# Designing a minibinder against a bacterial UPF0102 protein

The target is EPN18_03510, a bacterial protein of the UPF0102 family.

Target sequence: MTIDKITLGKRGEDEAEKFLKKLGYKIIERNYRCSFGEVDIIAKDNYTIVFFEVKTRSNDNYGSPKCAVDWRKQKKVMAAGSEYLSRKNLNDTLVRFDVISVEAKSGAMVIEHVKDAFEGEG

Starting design, a 70-residue minibinder: QSLRLEFRKRFKTYEELLKEKRKIRRKLKKRNPDLSEKEFNRRYIFFMSPKRDDDGEIIFELSVLVRDED

Folding the sequences together gives this model.
Amino acid sequence: MTIDKITLGKRGEDEAEKFLKKLGYKIIERNYRCSFGEVDIIAKDNYTIVFFEVKTRSNDNYGSPKCAVDWRKQKKVMAAGSEYLSRKNLNDTLVRFDVISVEAKSGAMVIEHVKDAFEGEG
Amino acid sequence: QSLRLEFRKRFKTYEELLKEKRKIRRKLKKRNPDLSEKEFNRRYIFFMSPKRDDDGEIIFELSVLVRDED
Repeated sequence: MTIDKITLGKRGEDEAEKFLKKLGYKIIERNYRCSFGEVDIIAKDNYTIVFFEVKTRSNDNYGSPKCAVDWRKQKKVMAAGSEYLSRKNLNDTLVRFDVISVEAKSGAMVIEHVKDAFEGEG
Repeated sequence: QSLRLEFRKRFKTYEELLKEKRKIRRKLKKRNPDLSEKEFNRRYIFFMSPKRDDDGEIIFELSVLVRDED
């Protein structure tokens, strides 16, 4: 892992957090980890706990990323989210799984928020 | 280590969702009488999510996933 990838990933999560705060989310935790997986950002949107996967991309020389199988990562994030809810006694709480996409383009960060990104269907 | 969808349904109210969640939970526990509470909760994952219908009204979705570990 190069220093550029570590720095970009940390910048991407920081930018995602700033973006979410501007939208009115209350940030609860970052980089939650358990034996089943990890969650990049956990936040509250009114009465709903939202688990975020933050995707950062900085490498334009690879062309368009093809479909990495995000469903496998989705399953790990969902498993970690379930463990978080159990550990915090929040099992009857409304939840949502979102993606924040952060792209580094010409030194700027372009952010896209995809709500309900883990539902599989419309 | 796979996680697969066992059940998904949408309800007009949170209370309807909770009633169905309890019903499904009892049914699954009856099918798995030898699982401890901890083992059951590890095997069966329940998510309750707000959604919007075609008219933009808030509705509620119950998802039940099963962790398979062969």

The target's site includes a helical face (W71, K75, M78, A79, S82, S86), strand residues (T48, V95, F97) and loops carrying F36, N91 to L94, D116 and G120 to G122. Every structure and binding outcome here comes from computation rather than experiment.

Each variant makes one replacement in the binder and is compared with the best design so far.

## 1. R42D

Looking at R42D, the predicted binding verdict is neutral. R42, in the binder's second helix, rests against target F36, while aspartate makes no lasting contact. That interaction appears dispensable, and the starting design stays.

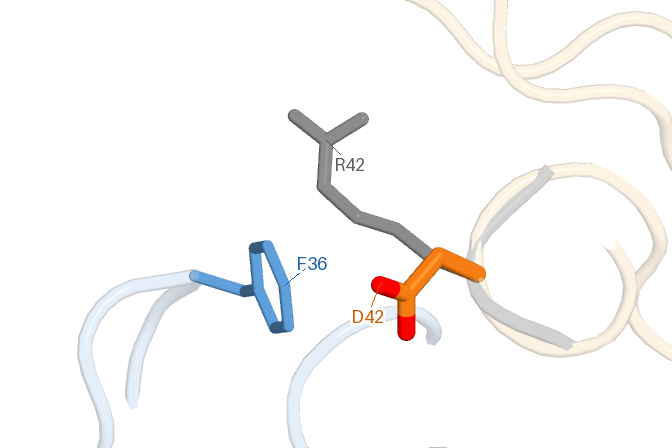
R42D near target F36, with the old side chain gray, the new one orange and target residues blue. Only one of the repeated predictions is pictured each time, with dashes for its possible hydrogen bonds; the discussion ignores those that don't recur across predictions.

## 2. E61F

Honestly, E61F looks like a wash in the prediction. E61, on the binder's third strand, sits near the like-charged target E119. Phenylalanine removes that pairing but finds no steady partner, and binder K51 loses its salt bridge to target D116. The effects may cancel.

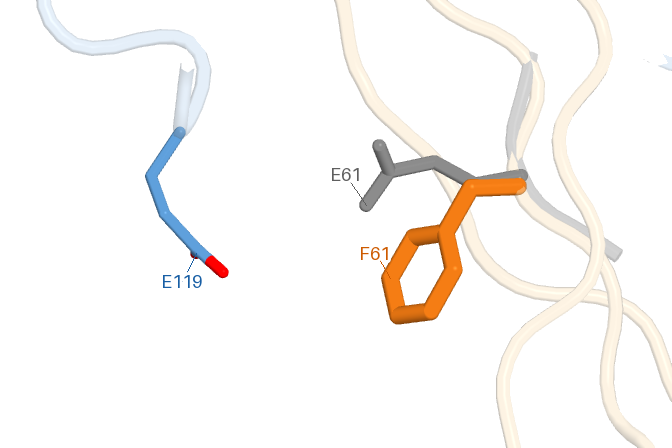
E61F with target E119.

## 3. L3G

For the L3G variant, predicted binding strength shrinks. L3, on the binder's first strand, leans on target K75. Glycine only grazes W71 and K75, and binder F47 loses touch with target L85. Removing the side chain probably leaves this helical surface uncovered.

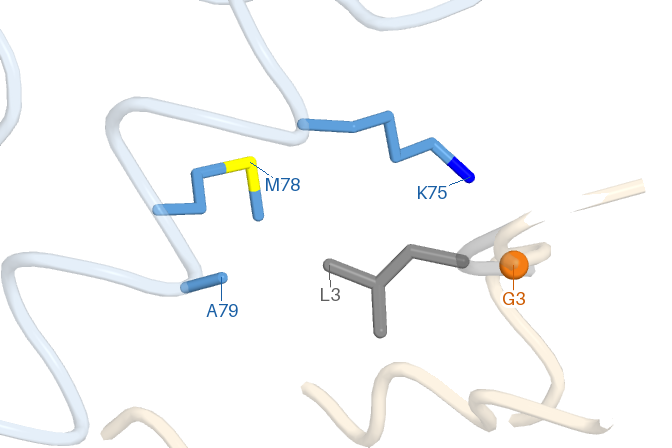
L3G with target K75, M78 and A79.

## 4. K21L

With K21L, the computed verdict is strongly unfavorable. From the binder's first helix, K21 donates a hydrogen bond to the backbone of target N91 and forms a salt bridge with D92. Leucine can do neither and makes no steady contact, suggesting that this loop needs a positively charged donor.

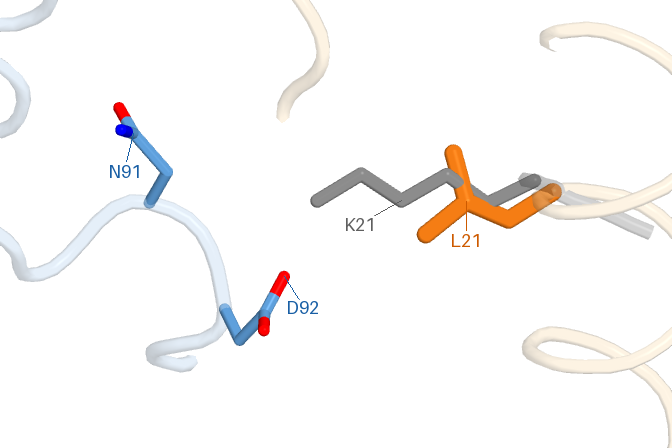
K21L with target N91 and D92.

## 5. K51I

K51I looks like a step backward for predicted binding. K51, on the binder's second strand, forms salt bridges with target D116 and E119. Isoleucine merely brushes D116, probably leaving this acidic patch without a countercharge.

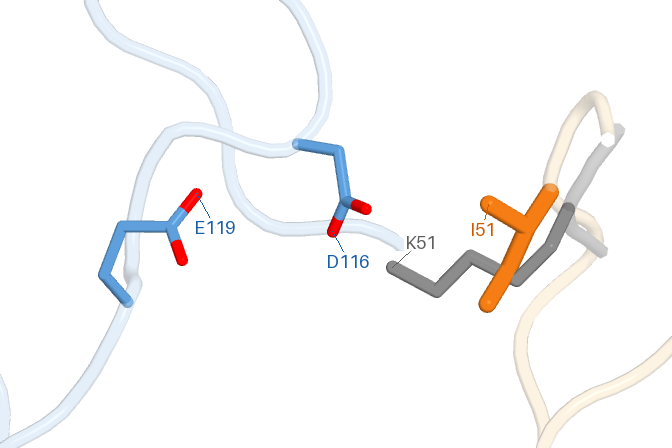
K51I with target D116 and E119.

## 6. P50H

For P50H, modelled binding weakens. P50, also on the second strand, nestles against target T48 and L94. Histidine keeps the L94 contact and hydrogen-bonds to T48, but binder S49 loses its hydrogen bond to the backbone of target V95. The new bond apparently fails to compensate for disturbing a neighbor.

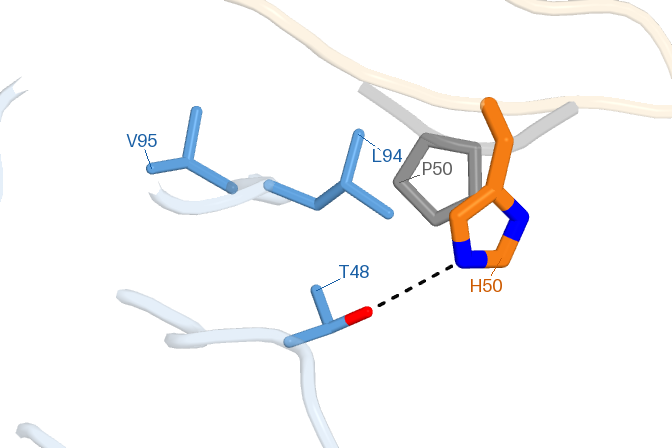
P50H with target T48, L94 and V95.

## 7. R8M

Looking at R8M, the predicted verdict is neutral. Neither arginine nor methionine at this first-strand position holds a steady contact with the target, which may explain the tolerance. Binder L3 slips off target K75 without evident cost.

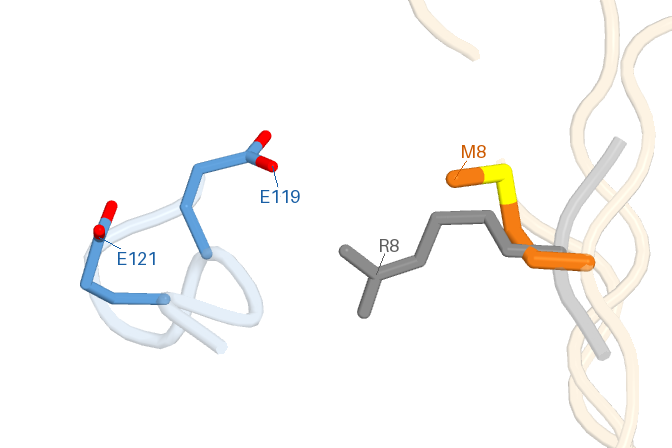
R8M with target E119 and E121.

## 8. L3Q

L3Q looks like a large step backward in the prediction. Where leucine lies against target K75, glutamine only skims K75 and A79, and binder R42 leaves target F36. Since glycine also fares poorly, the position seems to need nonpolar bulk. The contacts do not show why glutamine costs more.

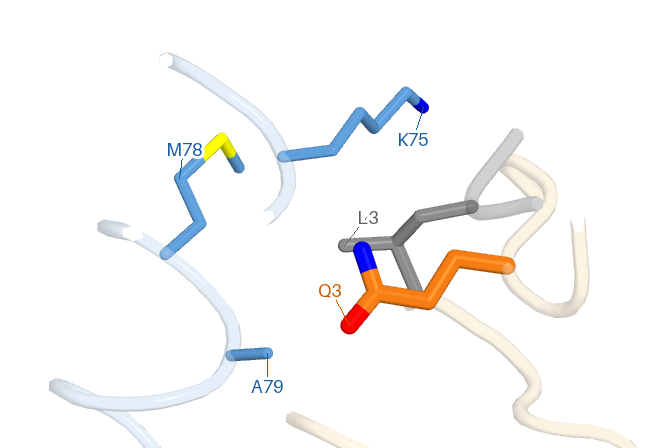
L3Q with target K75, M78 and A79.

## 9. F47Q

For the F47Q variant, predicted binding strength shrinks sharply. F47, on the binder's second strand, fills a largely hydrophobic patch of target M78, S82, L85, V95 and F97. With glutamine, the binder takes a different pose in which residue 47 just grazes N91. The ring probably anchors the interface.

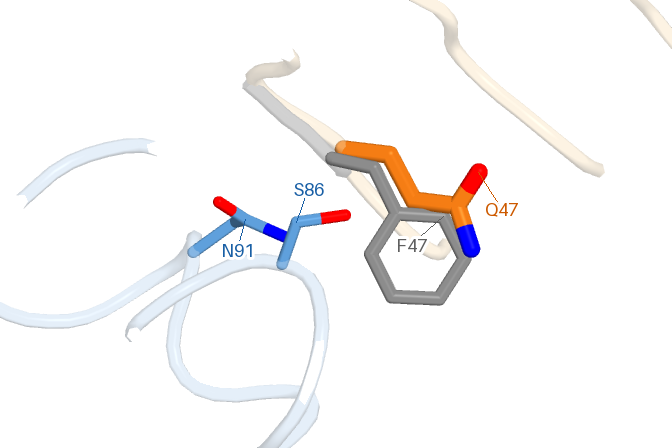
F47Q with target S86 and N91, the old binder overlaid on the new pose.

## 10. Y14P

The computed verdict on Y14P is unfavorable. Y14, in the binder's first helix, hydrogen-bonds to the backbone of target D92 and covers L94. Proline does neither and may also strain the helix. Binder M48 gains contact with L94, apparently too little to compensate.

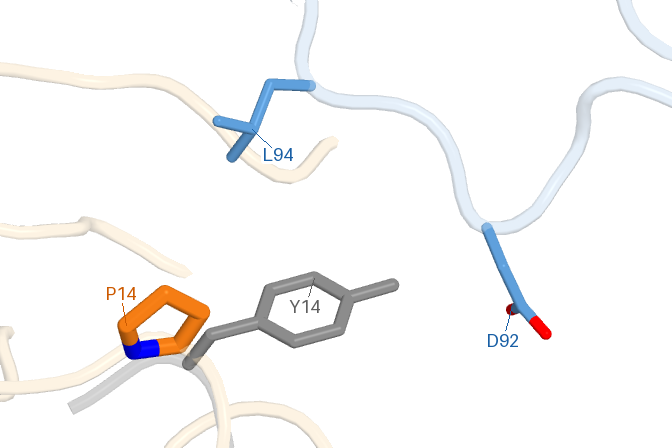
Y14P with target D92 and L94.

## 11. K51L

Honestly, K51L looks like a setback for predicted binding. Leucine rests against target D116 but cannot reproduce lysine's salt bridges to D116 and E119. Together with isoleucine, this suggests that nonpolar contact is a poor substitute for charge here.

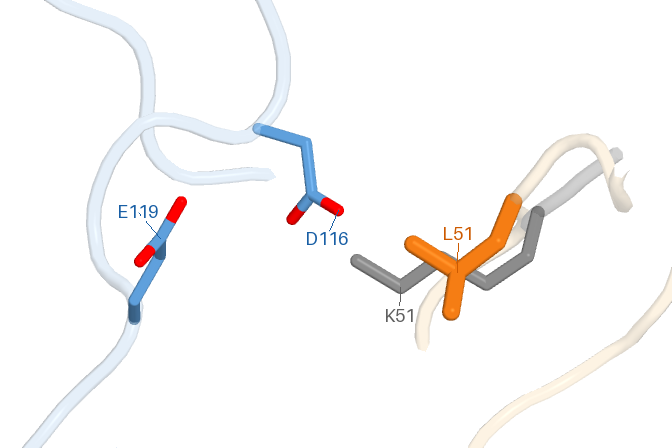
K51L with target D116 and E119.

## 12. F47T

For F47T, expected binding falls steeply. The variant has no reliably predicted placement on the target, so its contacts cannot be read. Small, polar threonine presumably cannot fill the space that phenylalanine occupies among target M78, V95 and F97.

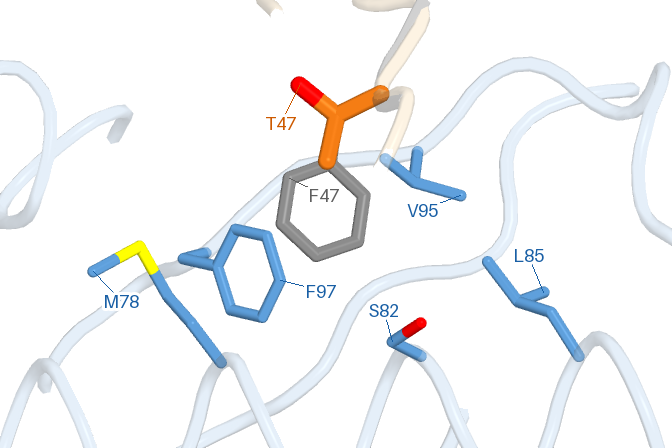
F47T overlaid on the earlier design's pose, with target M78, S82, L85, V95 and F97.

## 13. L3M

Looking at L3M, the predicted verdict is neutral. Methionine keeps leucine's contact with target K75 and also reaches M78. Unlike glycine and glutamine, it supplies the nonpolar bulk this position seems to prefer. With no clear gain, the starting design remains the best so far.

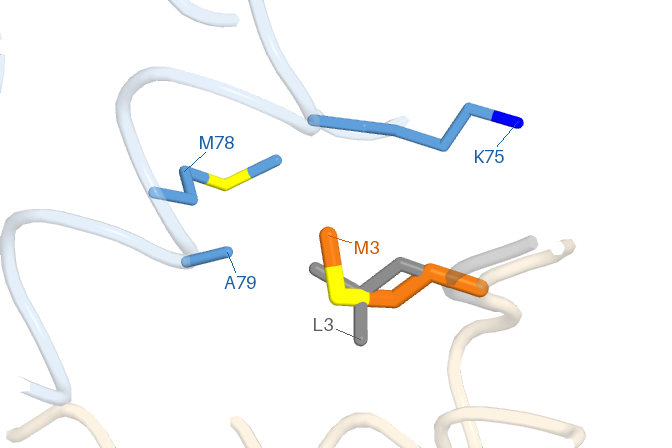
L3M with target K75, M78 and A79.

## 14. L65Y

L65Y looks like an improvement in the prediction. On the binder's third strand, both leucine and tyrosine lie against target M78, while binder L3 loses its K75 contact in this variant. An aromatic ring may cover methionine better, although the contacts alone do not explain the gain. L65Y is carried forward into the best design so far.

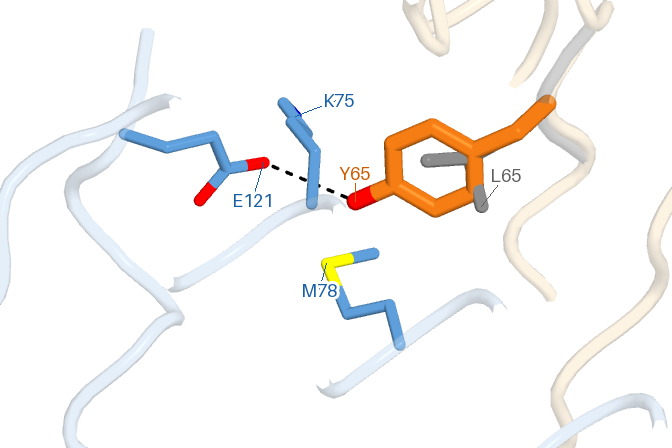
L65Y with target K75, M78 and E121.

## 15. M48A

For M48A, made on the L65Y design, predicted binding strength persists. This second-strand residue loses its side-chain contact with target D92 but keeps its backbone hydrogen bond to the backbone of V95. The main chain seems to do the important work. M48 is retained.

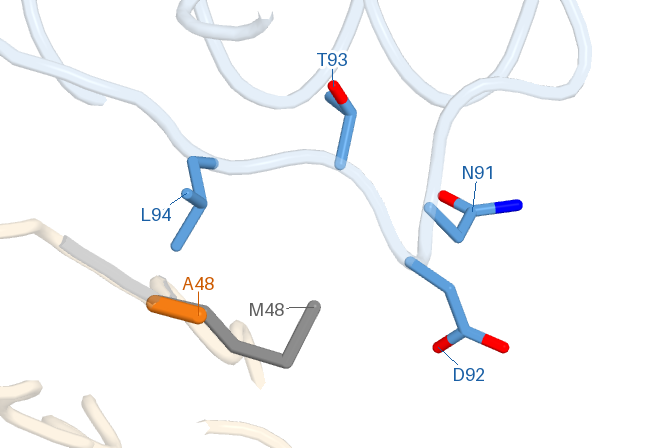
M48A with target N91, D92, T93 and L94.

## 16. R67H

With R67H, the computed verdict is neutral. R67, on the binder's third strand, touches target F36, whereas histidine has no steady partner. Elsewhere, binder R22 gains a salt bridge with target D92, and binder L3 shifts from target A79 to K75. These changes may offset the loss, or the F36 contact may matter little. R67 stays.

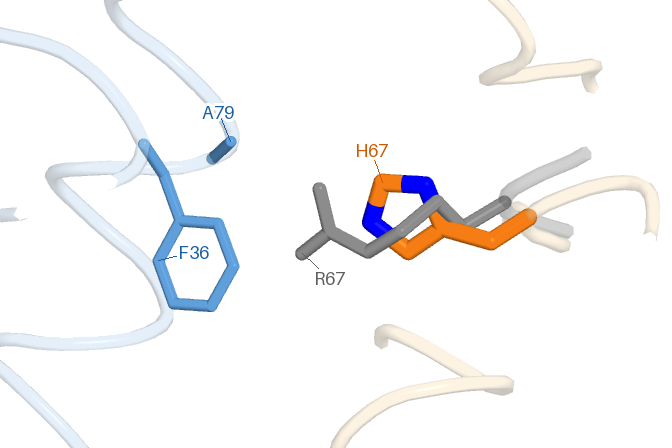
R67H with target F36 and A79.

## 17. I45L

Honestly, I45L looks like a gain for predicted binding. Both isomers sit against target S82 from the binder's second strand. Binder L3 moves from target A79 to K75, while binder F47 loses target L85 and binder K51 loses its bridge to target E119. Leucine's branching may fit better, but these contacts offer no clear explanation. I45L joins L65Y in the best design so far.

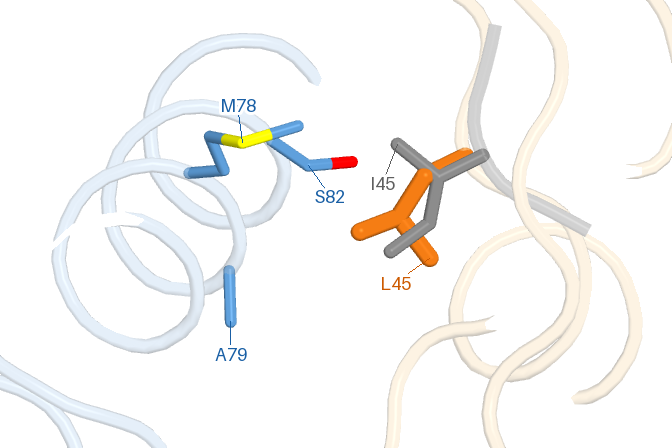
I45L with target M78, A79 and S82.

## 18. F47R

For the F47R variant, predicted binding strength drops sharply. Phenylalanine's contacts with target M78, S82, V95 and F97 give way to a different pose, in which arginine hydrogen-bonds to N89. Like glutamine and threonine, arginine is probably too polar for the hydrophobic patch, and the replacement is dropped.

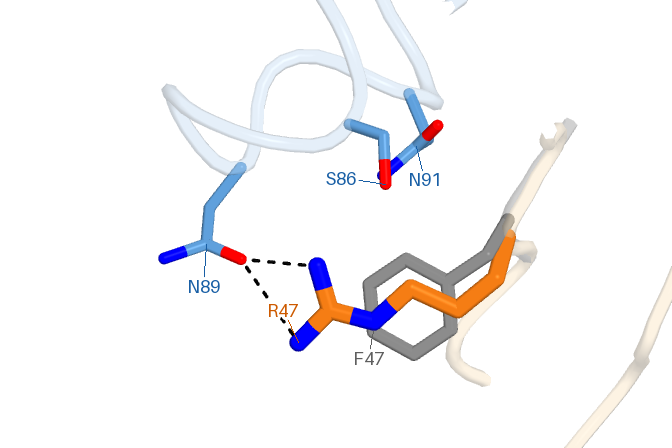
F47R with target S86, N89 and N91, the old binder overlaid on the new pose.

## The final design

The best design overall carries I45L and L65Y. It is predicted to bind far better than the start, and its interface is modelled with confidence.

Final sequence: QSLRLEFRKRFKTYEELLKEKRKIRRKLKKRNPDLSEKEFNRRYLFFMSPKRDDDGEIIFELSVYVRDED

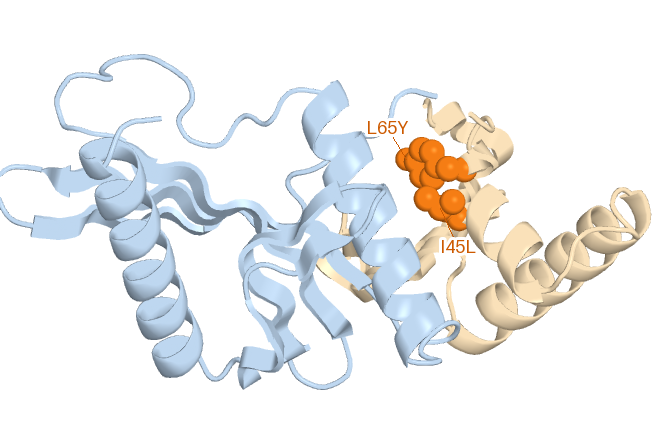
The final complex, with the target pale blue, the binder pale orange and the side chains that differ from the start as orange spheres.

## What this target wants from a binder

The predictions favor a hydrophobic anchor flanked by specific polar contacts. Keep binder F47 against target M78, V95 and F97. Around it, the target's helical face prefers binder L45 at S82, Y65 at M78, and leucine or methionine at position 3, near K75.

The target's acidic loops favor lysines: binder K21 for N91 and D92, and K51 for D116. Binder Y14 supplies both a hydrogen bond to the target's D92 backbone and cover for L94. Preserve the hydrogen bonds from binder residues 48 and 49 to the target's V95 backbone, with P50 alongside. Binder positions 8, 42, 48, 61 and 67 each tolerate the replacement tried.

The predictions argue most strongly against polar or charged side chains at binder position 47, glutamine at 3 and leucine at 21. They also disfavor glycine at 3, proline at 14, histidine at 50 and aliphatic side chains at 51.